A minibinder against a GST N-terminal domain-containing protein

The target, a GST N-terminal domain-containing protein, had the sequence: MSVSSQTTSFSLYHHRSCPFCAYTRSAMKPIDIEVEERDIVRNPAYRSELINGGGRAQVPCLRIESKGKVRWLYESQDIVRYLQRHAAQSADHNQTA

The starting binder, 87 residues long, had the sequence: SFNPAFDIDEYFEAFFELDDEEQSFVFEKFLEFFLKLLENGQKVSDEFIEFYIDFAEEIKRKNPKLFRENAEIIFEIKLLLLKLKKQ

Predicted complex (target, then binder):
């Protein structure tokens, strides 16, 4: 029986014309966390999701779903810090020799 | 090896399709963000530093008015980047 090593799911709302999104995606690269990327220009449904859930069309925005609750986190530095802390906590729990 | 999902040429094409007001708003907000990030000592990958340098040079070429309006903060960022490369 497989058990997910990641109990929280992450989706990053972004678009290619935004340097904040470029920064966030670059900073996320060394973080070993699965994050679904949702390009709001290529898929208008993602833009609608962002507005309806997060309250505004601002990117980047991280959708965090855990235990049936959804949180919408804006601001590039907050997103990166959150993912870094989450990865560090997961690595600590999985550190077994 | 470089991840093709981060294609700098596609990024520049998308950015410069914005109208002048949007280009100015996005670029100026980003410069404020990036300056504060560097002043706070946040680590930034060499790959993103290269992206920023190329982006600022492309702004200089394609929207020189926007570059000149922000020359002081761009220069300040350049000085901070040189300081971070110090061995």
């Amino acid at each position: 029986m497989s058990v997910s090593s990641q109990t929280t799911s992450f989706s990053l709302y972004h678009h290619r014309s935004c340097p904040f999104c470029a920064y966030t995606r670059s900073a996320m690269k060394p973080i070993d966390i699965e994050v679904e990327e949702r390009d709001i220009v290529r898929n208008p449904a993602y833009r609608s999701e962002l507005i309806n859930g997060g309250g505004r069309a601002q990117v980047p925005c991280l959708r965090i779903e855990s235990k049936g609750k959804v949180r919408w986190l804006y601001e590039s530095q907050d997103i990166v810090r959150y993912l870094q802390r989450h990865a560090a906590q997961s690595a600590d729990h999985n550190q077994t020799a | 090896s470089f991840n093709p999902a981060f294609d700098i040429d596609e990024y520049f094409e998308a950015f410069f399709e914005l109208d002048d007001e949007e280009q100015s708003f996005v670029f100026e907000k980003f410069l404020e963000f990036f300056l504060k990030l560097l002043e706070n000592g946040q680590k930034v990958s060499d790959e993103f530093i290269e992206f920023y340098i190329d982006f600022a040079e492309e702004i200089k070429r394609k929207n020189p008015k926007l570059f000149r309006e922000n020359a002081e903060i761009i220069f300040e960022i350049k000085l901070l980047l040189l300081k971070l490369k110090k061995q």

The site on the target ran from a loop (H15, R16, S17, C18) through a helical stretch (P19, F20, A22, Y23, R25, S26, A27, K29) to P30, and took in the helical residues Q77 and R81. It thus offered rings and small nonpolar side chains alongside polar and basic groups. All structures, and all judgments of whether binding rose, fell or held, were computed rather than measured. Each round mutated the parent, meaning the best design up to that point.

1. The loop mutation S45A seemed inconsequential for predicted binding. Neither serine nor alanine gave a binder that could be placed reliably on the target, so there were no contacts to compare. The starting design remained the parent.

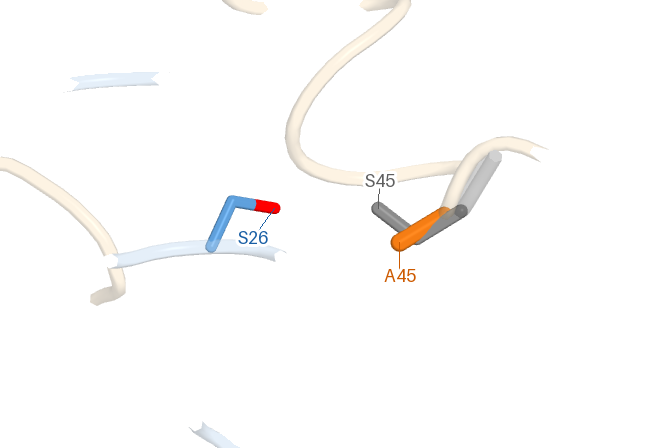
Binder mutation S45A is shown with target S26, with the old side chain in gray, the new one in orange and the target in blue. In every panel, a dashed line is a polar contact in that particular model; the text follows the consensus of the predictions, so the two can differ.

2. For the K29V variant, altered in binder helix 2, the predicted strength of binding shrank. Valine suits a helix less well than lysine, which may have mattered, but neither design had a dependable binding mode to explain the result. K29 was retained.

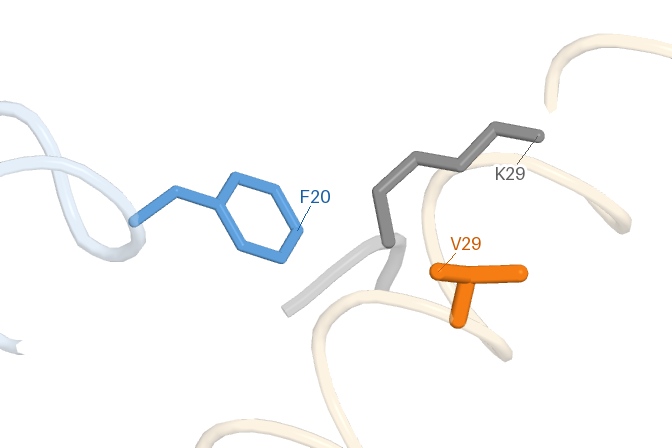
Binder mutation K29V is shown with target F20.

3. The D7Y variant, altered in helix 1, looked like a better binder than the parent in the model. The binder now took up a defined position, with Y7 grazing target R25. So light a contact hardly explained the gain, although a tyrosine ring offers far more packing surface than aspartate. D7Y was carried forward.

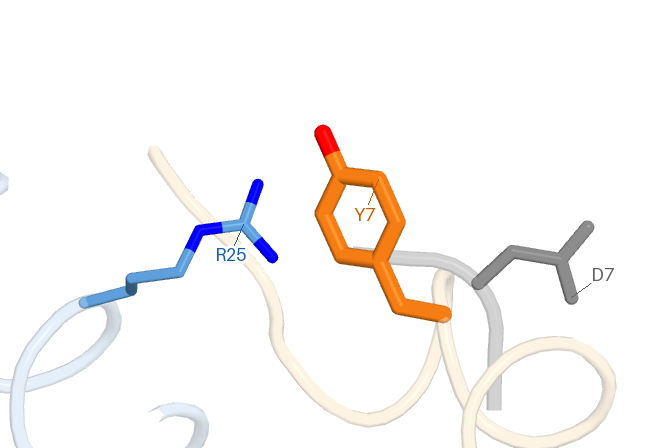
Binder mutation D7Y is shown with target R25.

4. Together, Y11F in helix 1 and R61K in helix 3 enhanced predicted affinity. Y11 had rested against target R16 and A22 and hydrogen-bonded to R25. Lacking the hydroxyl, F11 lay instead on target S17, C18 and P19, a plausible seat for a nonpolar ring. Position 61 made no lasting contact in either form, so Y11F was the likelier cause, though it was not tested alone. Both mutations were kept.

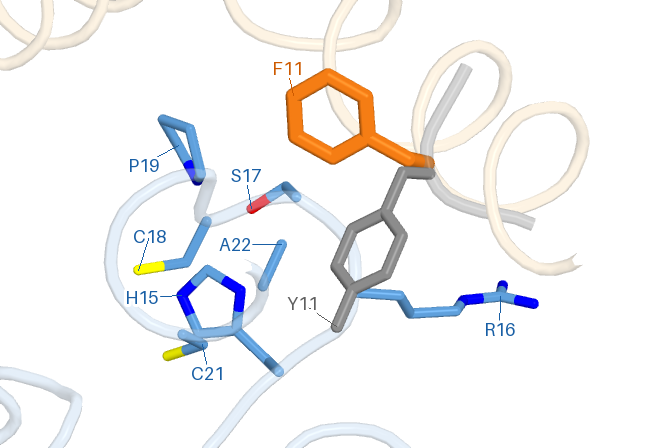
Binder mutation Y11F is shown with target R16, S17, C18, P19 and A22.

5. The combination of V26E in helix 2, S45D in a loop, and E47L and F48L in helix 3 seemed favorable to modelled binding. The binder shifted on the site. Where S45 had only brushed target S26, D45 made a hydrogen bond to target Y23 and a backbone hydrogen bond to Q77. L47 covered target Y23 and A27, whereas E47 had lacked a steady partner. Position 48 moved from target A22, Y23 and S26 to F20, Y23 and Q77, while position 26 stayed on target P19. Elsewhere, binder Y7 gained target S26 and K29, binder F2 traded target R25 for K29, and binder F33 left target Y23 and Q77. Giving the target tyrosine both leucine packing and a polar partner probably helped, but no single mutation could be credited. All four entered the parent.

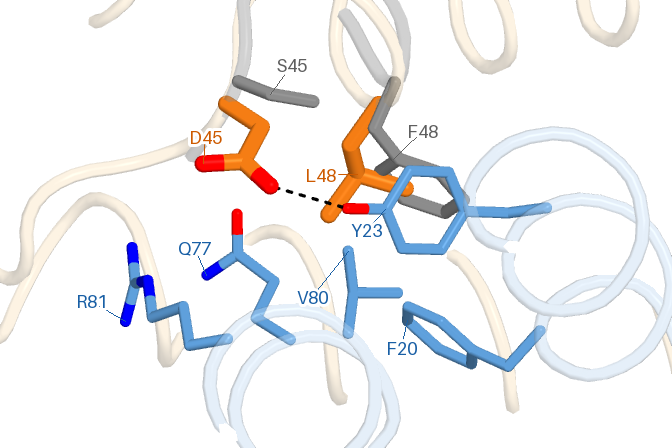
Binder mutations F48L and S45D are shown with target F20, Y23, Q77 and R81, with the old binder overlaid on the new pose.

6. For the variant with Y7T and A14S, both in helix 1, the computed strength of binding shrank sharply. Y7 had lain across target R25, S26 and K29, which the shorter threonine scarcely reached. S14 preserved the alanine's packing on target R16 and its backbone hydrogen bond to S17, so the missing ring was the more probable cause. Binder K29 gained target F20, but binder K43, L47 and L48 lost their contacts with target R81, Y23 and F20, respectively. The parent stood.

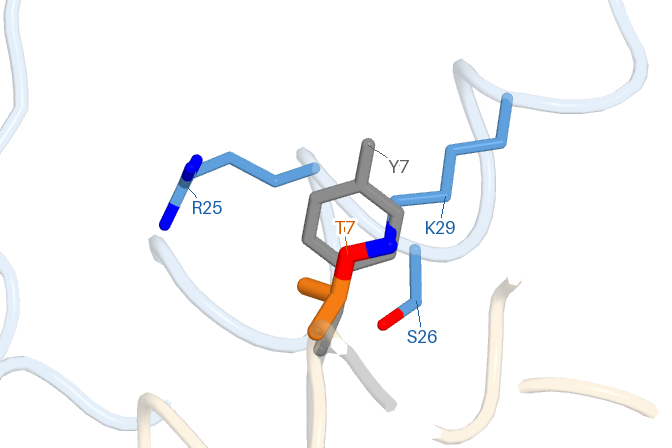
Binder mutation Y7T is shown with target R25, S26 and K29.

7. The F51L variant, altered in helix 3, was predicted to be a far worse binder than the parent. F51 had spanned target P19, A22 and Y23, and with leucine no reliable complex emerged. Hydrophobicity alone was apparently insufficient where a broad, flat ring had fitted. The mutation was dropped.

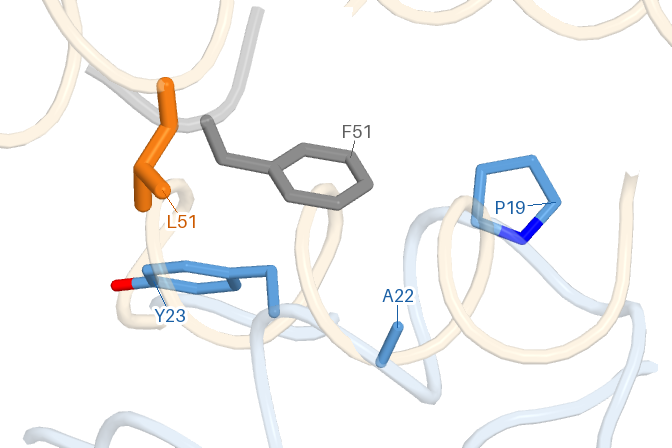
Binder mutation F51L is shown with target P19, A22 and Y23, with the variant overlaid on the parent's pose.

8. The pair F2N, in a loop, and L37K, in helix 2, reduced predicted affinity. F2 had leaned on target K29, whereas N2 met target P30. L37 had skimmed target Q77, whereas K37 brought a positive charge close to target R81. Repulsion, lost aromatic packing or both could have been responsible, and neither mutation was kept.

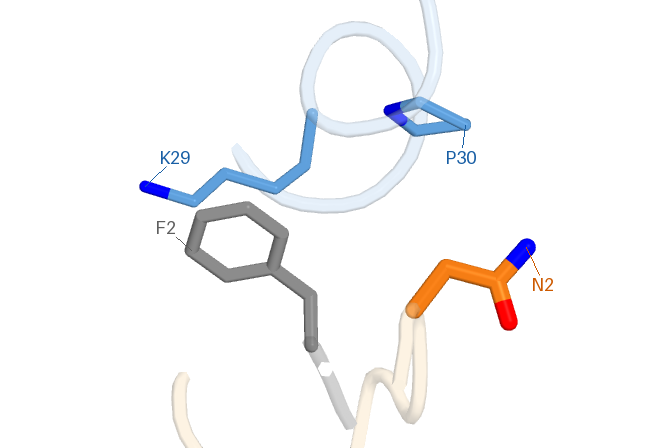
Binder mutation F2N is shown with target K29 and P30.

9. Placed together in the parent, Y7Q and F11Q in helix 1, F30Y in helix 2 and the loop mutation D45R seemed highly unfavorable to predicted binding. The variant could not be positioned with confidence. In the parent, Y7 had covered target R25, S26 and K29, F11 target S17 to P19 and A22, and F30 target P19 and F20, while D45 had bonded to target Y23 and Q77. Added polarity at the packing positions and a charge reversal near a basic surface were both plausible causes. The parent was unchanged.

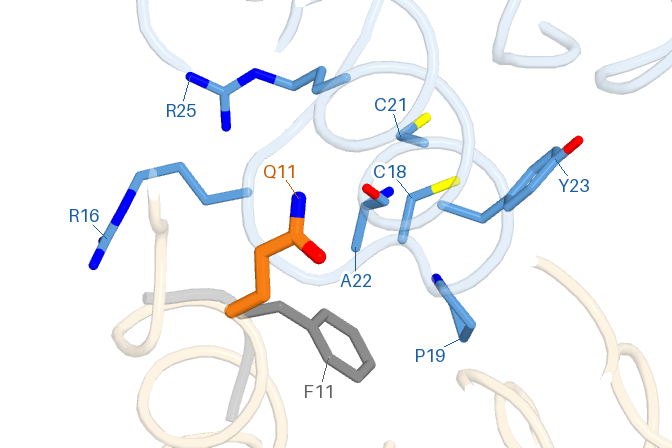
Binder mutation F11Q is shown with target R16, C18, P19 and A22, with the variant overlaid on the parent's pose.

10. With V44L in a loop and F51Y in helix 3, the expected strength of binding shrank. Y51 kept target A22 and Y23 but lost P19, perhaps because accommodating the hydroxyl displaced the ring. L44 still brushed target Q77 but no longer R81, and binder L47 gained target S26. The two effects could not be separated, and the variant was set aside.

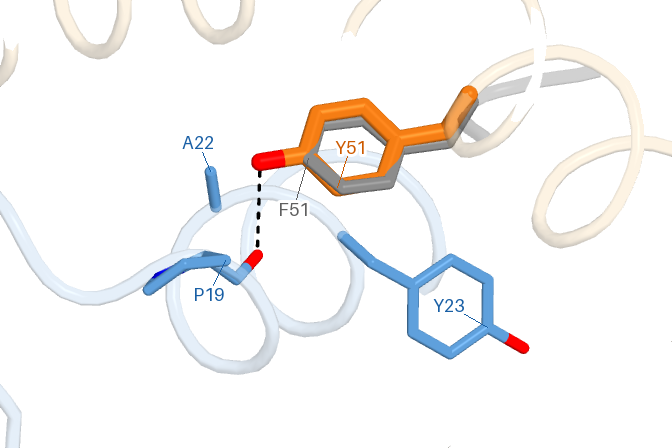
Binder mutation F51Y is shown with target P19, A22 and Y23.

11. The variant with F11V in helix 1 and F55M in helix 3 looked, in the model, like a far worse binder than the parent. Both rings had pressed on target P19, and F11 also on target S17, C18 and A22. Without them the binder had no well-defined placement. Proline packs well against aromatic faces, an interaction that neither replacement could supply. Both phenylalanines were retained.

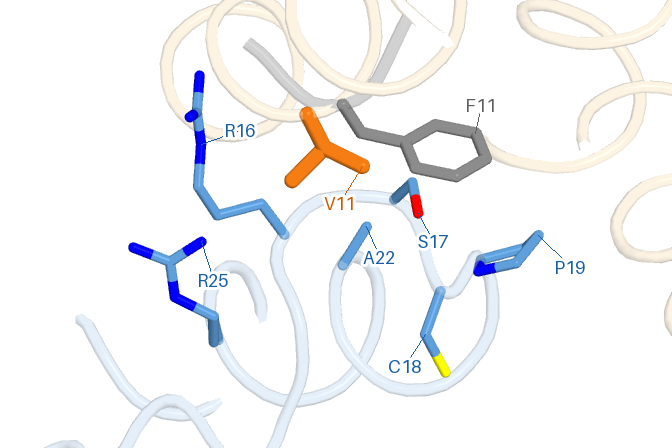
Binder mutation F11V is shown with target S17, C18, P19 and A22.

12. The F75K mutation in helix 4 was neutral with respect to predicted affinity. Neither residue engaged the target steadily, which probably explained why so large a chemical change was tolerated. The parent kept F75.

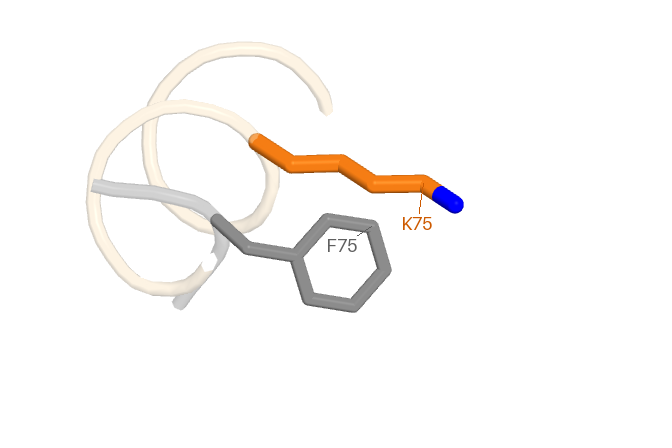
Binder mutation F75K is shown, with no target residue near enough to be drawn.

13. The loop mutations F2Y and L18R, combined with F11R and A14E in helix 1, seemed inconsequential for computed binding. R11 left the patch around target P19 for S26, Y2 lost target K29, and R18 stayed against target S17. E14 still met target R16 and formed a salt bridge with R25, but lacked the backbone bond to S17. Binder E10 lost its own bridge to target R25, binder Y7 its packing on target S26, and binder D45 its hydrogen bond to target Y23. The new contacts may have offset the losses, suggesting that a ring at position 11 was dispensable in this setting. The variant was not adopted.

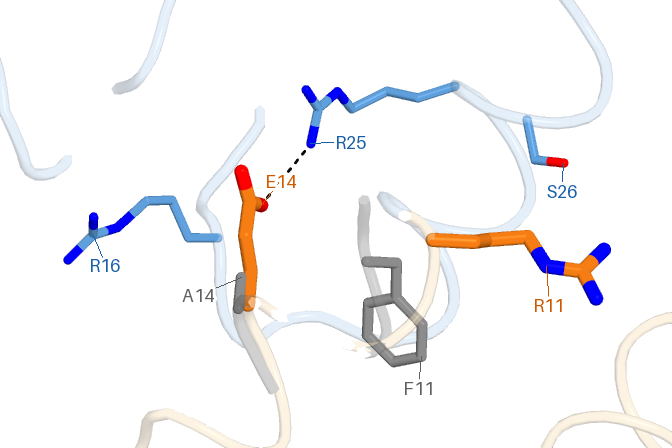
Binder mutations F11R and A14E are shown with target R16, R25 and S26, with the old binder overlaid on the new pose.

14. For the variant with L18F in a loop and L47Y in helix 3, the predicted strength of binding fell steeply. L18 had sat against target S17, and L47 against target Y23 and A27. No trustworthy arrangement was found for the variant, so crowding by one or both larger side chains remained a conjecture. The leucines stayed.

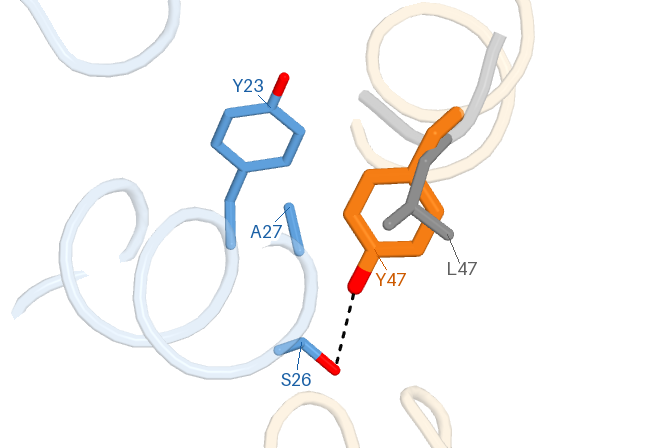
Binder mutation L47Y is shown with target Y23, S26 and A27.

15. The variant combining E10N in helix 1, K43E and D45S in a loop, and F51M in helix 3 was modelled as a far worse binder than the parent. Its position on the target became uncertain. E10 had formed a salt bridge with target R25, K43 backbone hydrogen bonds with target Q77 and R81, and D45 bonds with target Y23 and Q77. Given round 7, removing the F51 ring might have sufficed, so the cost of the polar mutations was unknown. None was kept.

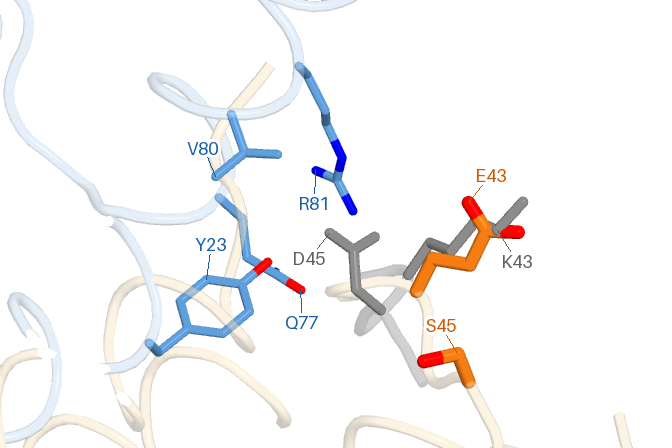
Binder mutations D45S and K43E are shown with target Y23, Q77 and R81, with the variant overlaid on the parent's pose.

16. The E26D mutation in helix 2 greatly reduced predicted affinity. E26 had lain against target P19, whereas D26 only grazed target H15 and S17. The charge was unchanged, and the original valine had also reached the proline, so the position probably needed more nonpolar surface than aspartate offered. E26 remained.

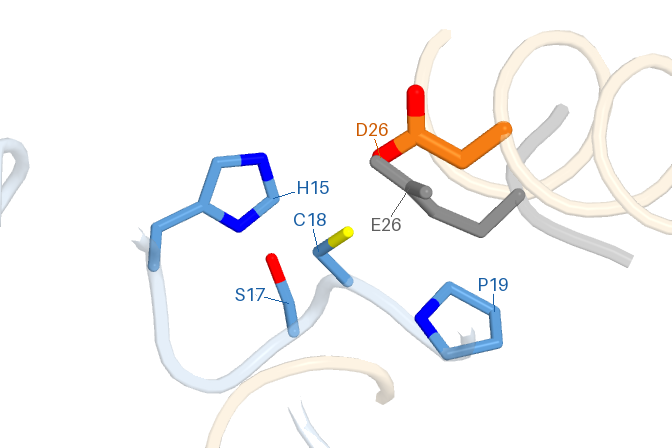
Binder mutation E26D is shown with target H15, S17, C18 and P19.

17. The pair I8F, in helix 1, and V44I, in a loop, seemed favorable to predicted binding. I8 had only skirted target A22 and S26, whereas F8 settled against S26. I44 kept a faint contact with target Q77 and lost that with R81. Binder L47 gained target S26, while binder F51 relinquished target Y23. Fuller coverage of the target serine may have helped, though neither mutation was isolated. Both were carried forward.

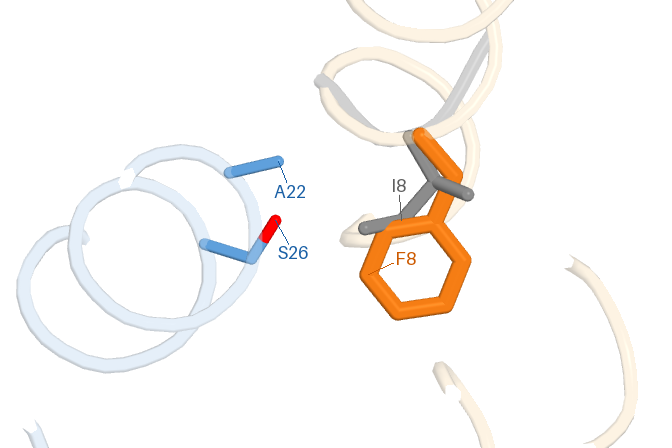
Binder mutation I8F is shown with target A22 and S26.

18. With L37F in helix 2 and the loop mutation D45I, the modelled strength of binding shrank markedly. D45 had both touched and hydrogen-bonded to target Y23, with a backbone bond to Q77, whereas I45 merely rested on Q77. F37 lost the leucine's light contact with that glutamine. Binder A14 gained packing on target S17, but binder K43 lost its backbone bond to target R81, and binder L48 left target F20 and Q77. Disruption of the loop's hydrogen bonds was a likely cause. The parent stood.

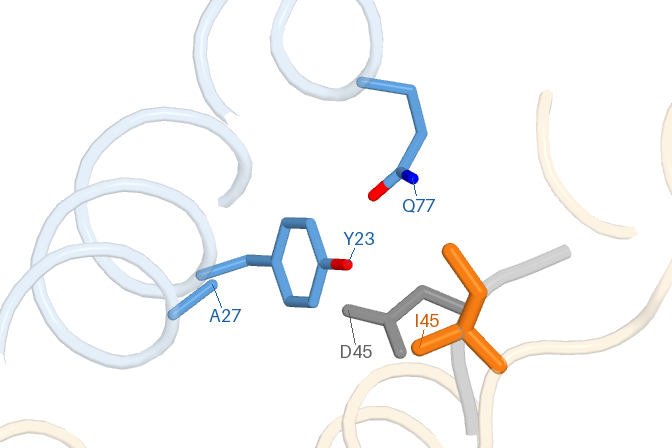
Binder mutation D45I is shown with target Y23, A27 and Q77.

The best design came from round 17 and was predicted to bind far better than the start. It carried D7Y, I8F, Y11F, V26E, V44I, S45D, E47L, F48L and R61K.

Its sequence was: SFNPAFYFDEFFEAFFELDDEEQSFEFEKFLEFFLKLLENGQKIDDLLIEFYIDFAEEIKKKNPKLFRENAEIIFEIKLLLLKLKKQ

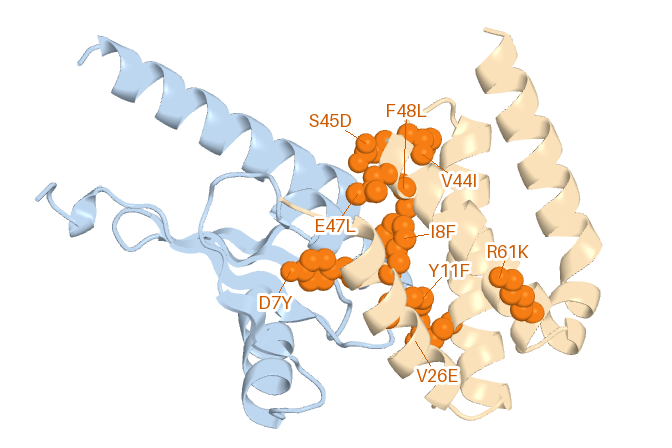
The final complex is shown with the target in pale blue, the binder in pale orange and the side chains that differ from the start as orange spheres.

The predictions favored a binder that covered target P19, F20 and A22 with phenylalanines, here at positions 11, 30, 33, 51 and 55, with the clearest evidence at 51. They favored further rings at binder positions 2, 7 and 8, along target R25 to P30, and leucines at 47 and 48 around target Y23. Binder A14 and L18 lay against the target loop. Polar contacts completed the preferred interface: binder D45 with target Y23 and Q77, binder K43 through backbone bonds with target Q77 and R81, and a helix 1 glutamate with target R25. Leucine at binder position 51 and aspartate at 26 were each strongly disfavored alone. Combined mutations argued, less directly, against small or polar nonaromatic residues at 7, lysine at 37, replacing D45, tyrosine at 51, and aromatic bulk at 18 and 47.